# Nanobody changes against a bacterial phage tail protein

Target, a phage tail protein: MTTYTTIQGDTWDMIAYKVFSDETLMIQIMNLNLDYIDVSIFSAGTVLQLPEVSEVEETASDLPPWKV

Starting nanobody (both chains are numbered sequentially): QVQLVESGGGLVQAGGSLRLSCAASGRTDTIIAIGWFRQAPGKERESVAAINWILGRTHYADSVKGRFTISRDNSKNTVYLQMNSLKPEDTAVYYCAASDGGISYDESKYPYWGQGTQVTVSS

Predicted complex (target, then binder):
């Protein structure tokens, strides 16, 4: 069980991007945290459950969008 | 802001081991990734290893895979670099760095840096 604790100003897409380097995962995060579904902009301190996304297999390319 | 302090460097014979520590303080709630970089004399600073603070995913430079292990103690805001089977070419100043984004081998993506710790591997 992996969790993320929000910081002030987080949004669903920002959280997905920061944690997974993939903002399209915001829907999967939202589906695990339905009590907060009406939140547009988070205050600091909300604990969200994170989806178990398959570990990216190490490849010859290590260029995922994991840079911020 | 985030402050980082490295420790654990020193002199060790080839084939030996050292464990480096990187203690984070300040706004540690904003950290997403911690990386270790090193700079040998006359060379550019290079990425050694990195850990995603949230997911626990790790990445290693090819030159250290199988010898170095990065890990985190969540209760202490501390990241470790276990360095085994050390070689003279591992001699460098080792820096830890923190990012509010994902793992990167690009040092420009890390706004927060420690002052470095010297590791010297004698033959």
């Amino acid at each position: 069980m992996t969790t993320y604790t929000t910081i002030q100003g987080d949004t669903w897409d920002m959280i997905a991007y920061k944690v997974f380097s993939d903002e399209t995962l915001m829907i999967q995060i939202m589906n695990l945290n339905l009590d907060y579904i009406d939140v547009s902009i988070f205050s600091a301190g909300t604990v969200l459950q994170l989806p178990e996304v398959s570990e990216v297999e190490e490849t010859a390319s290590d260029l995922p969008p994991w840079k911020v | 802001q985030v402050q980082l302090v490295e420790s654990g460097g020193g002199l060790v014979q080839a084939g030996g081991s050292l464990r480096l520590s990187c203690a984070a303080s300040g706004r540690t709630d904003t950290i997403i990734a911690i990386g270790w970089f090193r700079q040998a004399p006359g060379k550019e600073r290079e990425s050694v290893a990195a850990i995603n603070w949230i997911l626990g995913r790790t990445h290693y430079a090819d030159s250290v895979k199988g010898r170095f292990t990065i890990s985190r103690d969540n209760s202490k805001n501390t990241v470790y670099l276990q360095m085994n089977s050390l070689k003279p070419e591992d001699t460098a100043v080792y820096y830890c760095a923190a990012s509010d984004g994902g793992i990167s081998y690009d040092e420009s993506k890390y706004p927060y840096w420690g002052q470095g710790t010297q590791v010297t591997v004698s033959s």

Every structure and binding outcome here is a computational prediction, not a measurement.

## L55I and G102E

Problem: How should the L55I/G102E mutant rank against the starting design in binding the target?

Solution: Below it, in the prediction, so the start remains the working design. Originally, CDR2's L55 packs against target V19 and F20, while CDR3's G102 grazes target K18. The mutant has no reliable pose, so contacts cannot show whether the altered branching or the added acid is responsible.

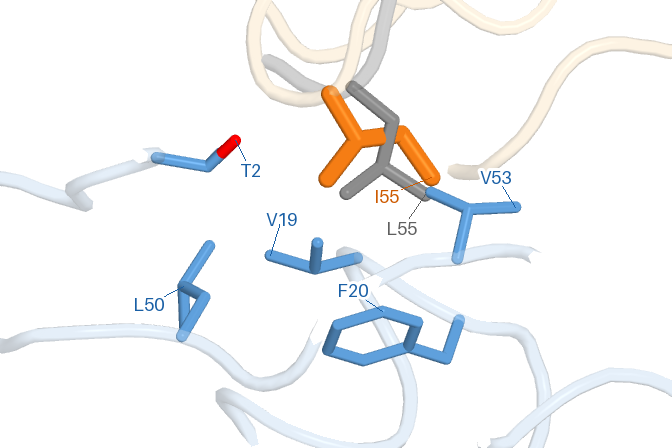
L55I near target V19 and F20, with the old side chain gray, the new one orange and target residues blue. Only one of the repeated predictions is pictured each time, with dashes for its possible hydrogen bonds; the text follows the consensus of the predictions, so the two can differ.

## I32L, G101M and S104E

Problem: Do I32L, G101M and S104E affect binding?

Solution: They seem to: predicted binding weakens, and they are dropped. In the working design, CDR1's I32 rests on target K18, G101 brushes it, and S104 lies against target W66 and K67. Reshaping or enlarging these residues may disturb the fit, but no dependable pose emerges to show how.

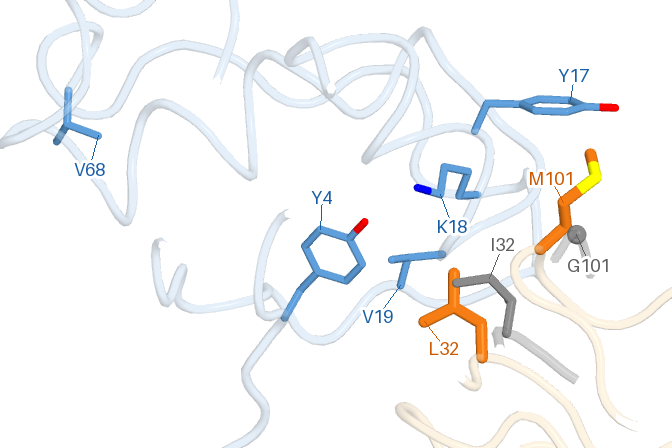
I32L and G101M beside target Y17, K18 and V19.

## G102E and Y105A

Problem: Should I expect G102E with Y105A to leave binding intact?

Solution: No, predicted binding worsens, and the working design stays. Alanine removes the CDR3 ring that lies against target L63 and W66, and glutamate replaces a glycine that hardly reaches target K18. Lost hydrophobic contact is a plausible cost, though the mutant's placement is uncertain.

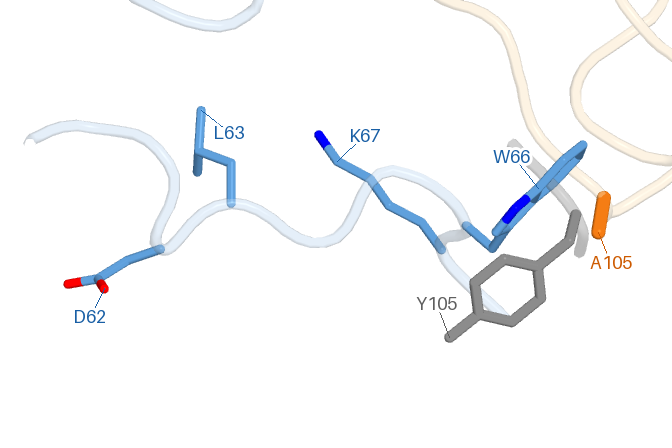
Y105A near target L63 and W66.

## G101L, G102E and Y105A

Problem: With G101L, G102E and Y105A, does the binder hold on any differently?

Solution: Yes, it is predicted to hold on better, and this becomes the working design. Where two glycines only skimmed target K18, L101 now packs against target Y17 and K18, and E102 forms a backbone-to-backbone hydrogen bond with K18 and touches target S21. A105 meets target P65 in place of L63 and W66, and binder I32 gains target V19.

Only G101L separates this mutant from the previous one, so leucine makes the difference in this background. It probably anchors the loop against the tyrosine ring and the lysine's hydrocarbon stem.

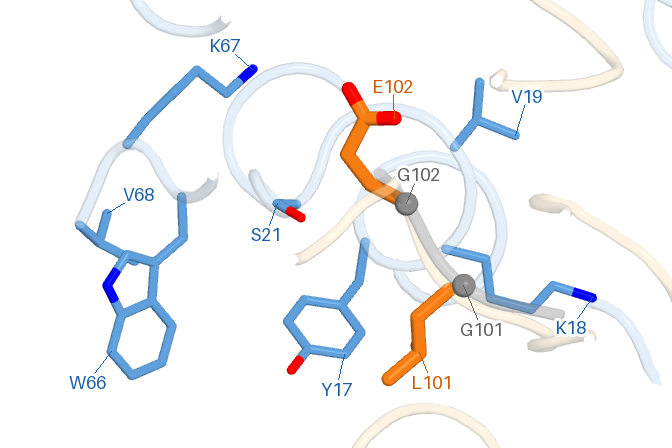
G101L and G102E near target Y17, K18 and S21.

## L55I, S99A and D100T

Problem: Where should L55I/S99A/D100T rank against the working design?

Solution: About level in predicted binding, so the changes are not kept. I55 retains target F20 but gives up V19. In CDR3, position 99 has no lasting contact either way, and position 100 still only grazes target K18, consistent with little effect.

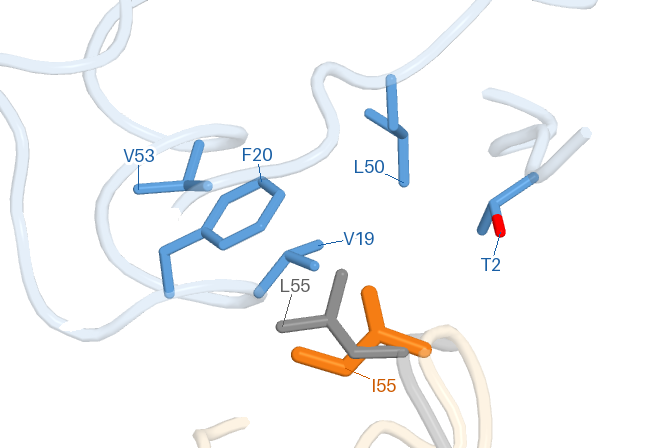
L55I beside target V19 and F20.

## S104Y and A105I

Problem: Tell me whether S104Y with A105I affects binding.

Solution: It seems to: predicted binding improves, and both changes enter the working design. S104 brushed target P65 and W66, whereas Y104 has no consistent partner. Position 105 trades packing on target P65 for a light touch on V68.

The pose shifts. Binder R57 gains a hydrogen bond to the backbone of target F20, E102 exchanges packing on target S21 for a hydrogen bond, and L101 loses target Y17. The benefit may come from this repositioning, and neither change can be credited alone.

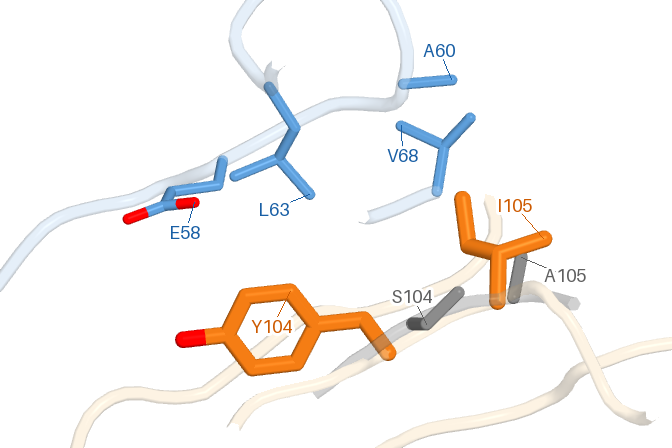
S104Y and A105I near target L63 and V68, with the old binder overlaid on the new pose.

## L55V, R57I and D100E

Problem: Should L55V, R57I and D100E preserve binding or alter it?

Solution: They alter it for the worse in the model and are discarded. V55 contacts target T2, F20 and V53 but not V19. I57 packs against target V53 and W66, yet its side chain cannot donate arginine's hydrogen bond to the F20 backbone. E100 still just skims target K18.

Binder L101 regains target Y17, while E102 reverts from hydrogen bonding to packing at target S21. The extra packing apparently fails to repay the lost polar contacts.

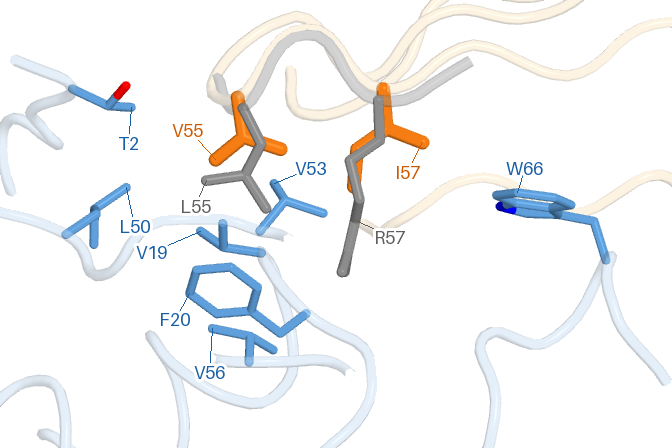
L55V and R57I near target F20, V53 and W66.

## I32V, I54G and L55V

Problem: If we swap in I32V, I54G and L55V, does the binder's grip differ?

Solution: Yes, its predicted grip is far weaker, so the working design stands. All three original side chains touch target V19, with I32 also covering target K18, I54 target Y4 and L55 target F20. Shrinking them together probably strips this hydrophobic patch of its cover, although no trustworthy pose confirms that.

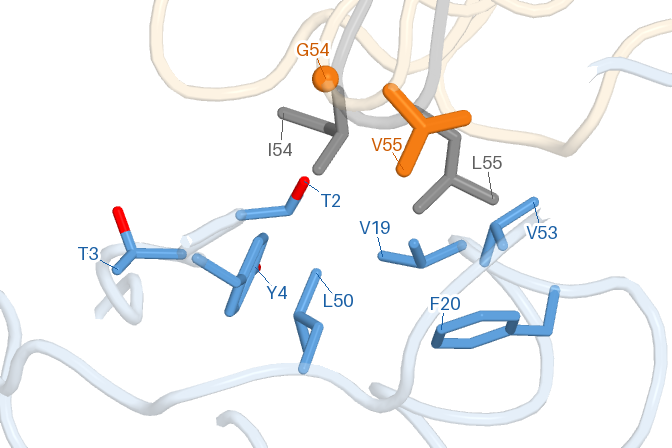
I54G and L55V near target Y4, V19 and F20, with the mutant overlaid on the earlier pose.

## W53T, L55I and I105A

Problem: How should W53T/L55I/I105A compare with the working design?

Solution: Predicted binding is about equal, and the mutant is set aside. CDR2 position 53 has no stable contact before or after. I55 keeps target F20 and swaps V19 for V53, and position 105 goes from brushing target V68 to packing on W66.

In the shifted pose, binder L101, E102 and I103 gain packing on target Y17, S21 and W66, respectively. The hydrogen bonds from binder R57 to target F20 and binder E102 to target S21 disappear, so gains and losses may cancel.

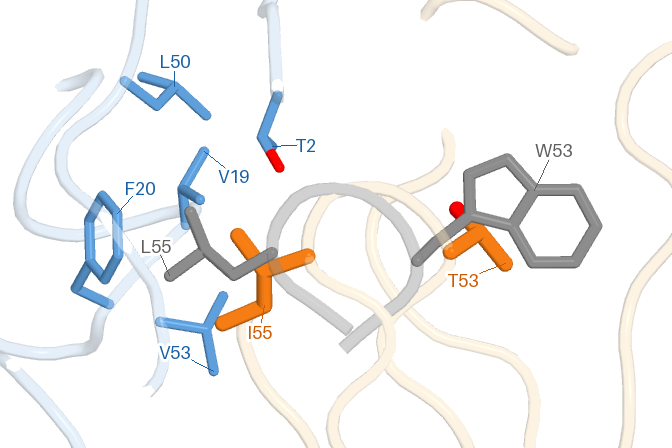
W53T and L55I with target V19, F20 and V53.

## D29L and D100K

Problem: Does D29L with D100K affect binding?

Solution: It seems to: predicted binding weakens sharply, and neither change is kept. CDR1's D29 rests against target I7, and D100 lies at the edge of target K18. Placing one lysine near another could cause repulsion, but without a reliable pose the cause stays unresolved.

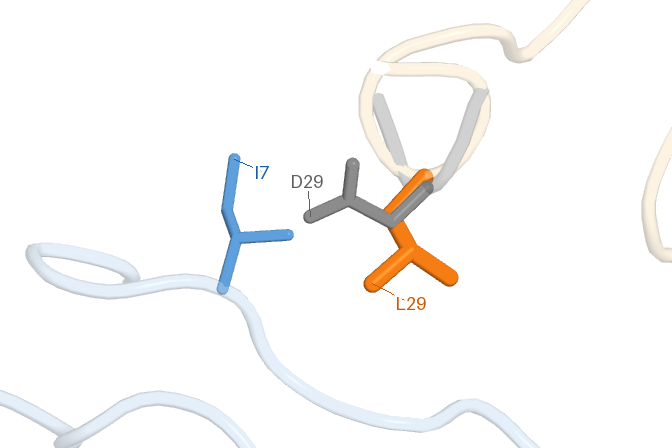
D29L beside target I7, with the mutant overlaid on the earlier pose.

## L101P, I105G and K109R

Problem: Should I expect L101P, I105G and K109R to leave binding intact?

Solution: No, predicted binding is much worse, and the working design stays. L101 packs on target K18, I105 brushes target V68, and CDR3's K109 has no regular partner. Proline restricts the backbone and glycine loosens it, so the loop may lose its shape along with two hydrophobic side chains. The model cannot place this mutant with confidence.

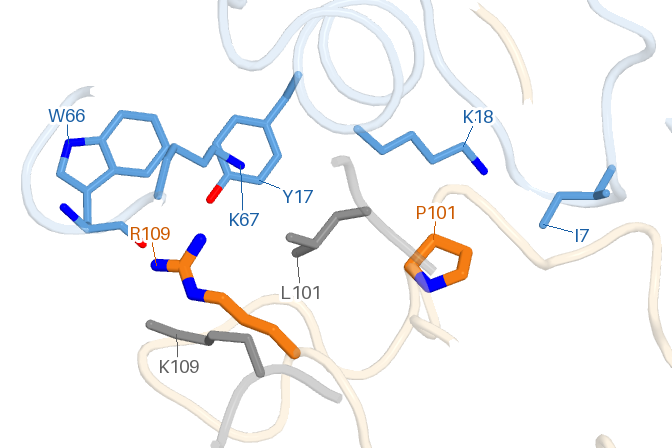
L101P and K109R with target Y17 and K18, the mutant overlaid on the earlier pose.

## H59T, I103Y and D106E

Problem: With H59T, I103Y and D106E, does the binder hold on differently?

Solution: Yes, it is predicted to lose much of its hold, so these are dropped. I103 and D106 both packed on target V68, and D106 made a backbone-to-backbone hydrogen bond with it. Now Y103 only skims target S21, L63, P64 and K67, and E106 skims K67 and V68. CDR2 position 59, previously without a steady partner, grazes the target's own T59.

Binder R57 loses its bond to target F20, though L101 regains target Y17. The larger CDR3 side chains may fit the target's C-terminal end poorly.

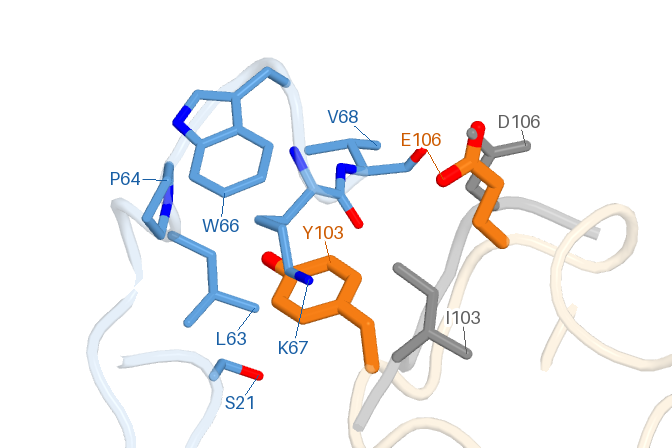
I103Y and D106E near target S21, K67 and V68.

## W53T, L55I and S99A

Problem: How should W53T/L55I/S99A rank against the working design?

Solution: Above it in predicted binding, and it becomes the working design. Positions 53 and 99 make no lasting target contact before or after, and I55 keeps target F20 while losing V19. These contacts do not explain the gain. Each change has also appeared in a level mutant, so the combination may matter, perhaps through loop shape.

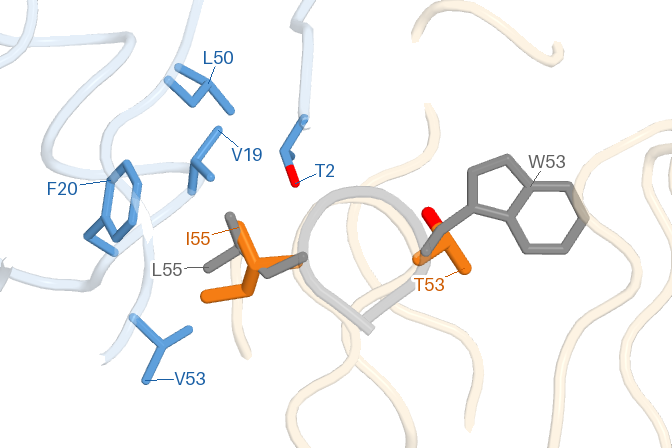
W53T and L55I with target V19 and F20.

## L101N and I105M

Problem: Tell me whether L101N with I105M affects binding.

Solution: It seems to: predicted binding falls steeply, and both are rejected. N101 still lies against target K18, but a polar amide probably suits the lysine's stem less well than leucine. I105 packs on target V68 in the working design, whereas flexible M105 finds no steady partner. Either change could be responsible.

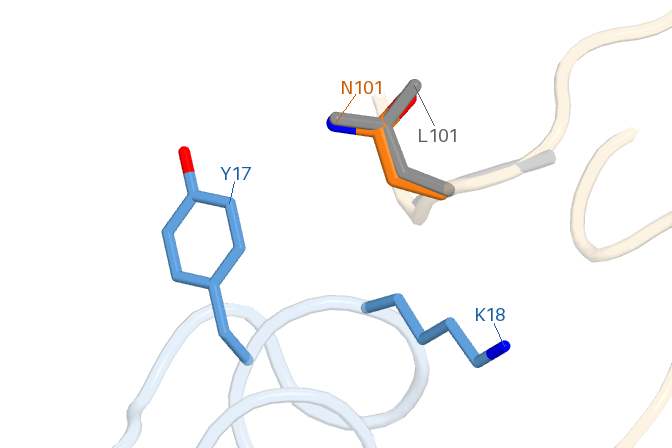
L101N beside target Y17 and K18.

## E102G and I105Y

Problem: Should E102G with I105Y preserve binding or alter it?

Solution: It alters predicted binding greatly for the worse, so the working design remains. G102 keeps the backbone bond to target K18 and bonds to S21 through its own backbone, but loses E102's bond to target K67. Y105 leaves target V68 and merely brushes D62 and L63. The pose shifts and binder I32 loses target V19, suggesting that restoring these starting residues unsettles the remodelled loop.

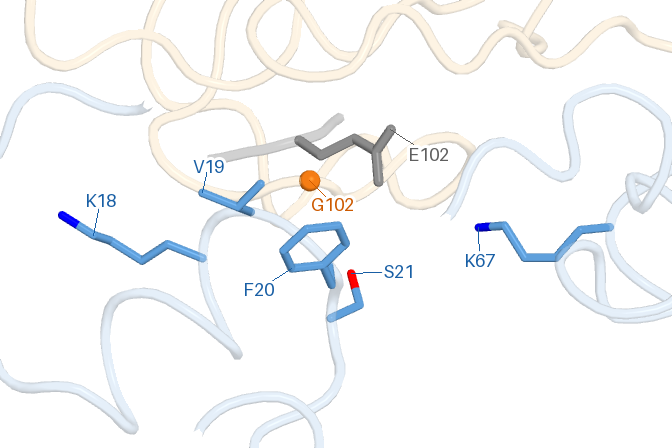
E102G near target K18, S21 and K67.

## N52I and I105Y

Problem: If we swap in N52I and I105Y, is the binder's hold any different?

Solution: Yes, its predicted hold is much weaker, and neither is adopted. CDR2's N52 hydrogen-bonds to the backbone of target V19, which isoleucine's side chain cannot do, and tyrosine replaces the I105 that packs on target V68. No convincing pose emerges, and the two effects cannot be separated.

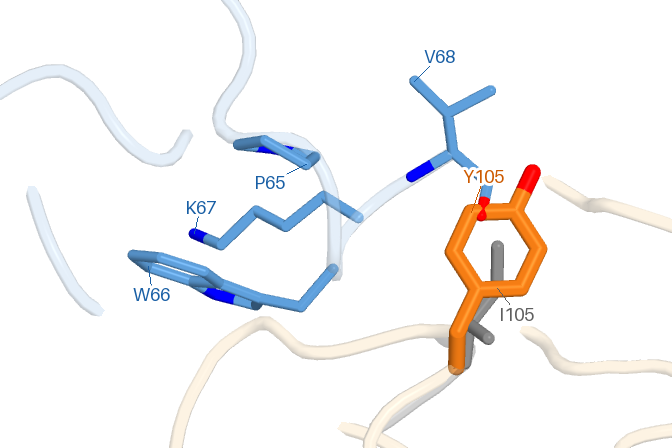
I105Y near target W66, K67 and V68, with the mutant overlaid on the earlier pose.

## The resulting design

The best design overall carries W53T, L55I, S99A, G101L, G102E, S104Y and Y105I. It is predicted to bind far better than the start, with a confidently modelled interface.

Its sequence: QVQLVESGGGLVQAGGSLRLSCAASGRTDTIIAIGWFRQAPGKERESVAAINTIIGRTHYADSVKGRFTISRDNSKNTVYLQMNSLKPEDTAVYYCAAADLEIYIDESKYPYWGQGTQVTVSS

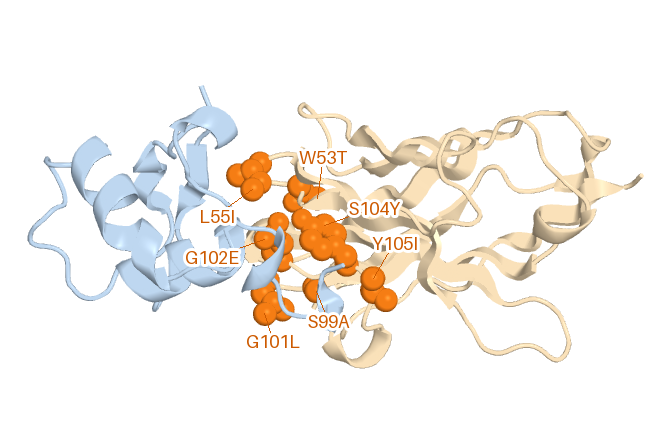
The final complex, with the target pale blue, the binder pale orange and side chains that differ from the start as orange spheres.

## What this target wants

The predictions favor hydrophobic cover for target Y4, K18, V19 and F20, supplied by binder I32, I54, I55 and L101. Leucine at 101 has the most direct support, while 55 accepts leucine or isoleucine. They also favor hydrogen-bonding side chains at binder N52 and R57, facing the backbone of target V19 and F20, and at E102, which links to target K18, S21 and K67 through backbone and side chain. At the edges, binder D29 and T30 meet target I7, I103 and Y104 rest on target K67, and I105 covers target V68.

With the caveat that changes came in groups, the predictions argue against shrinking the hydrophobic cluster, making 52 or 57 nonpolar, or putting lysine at 100 or proline or asparagine at 101. In the remodelled CDR3, they also disfavor glycine at 102, larger residues at 103 and 106, and glycine, methionine or tyrosine at 105.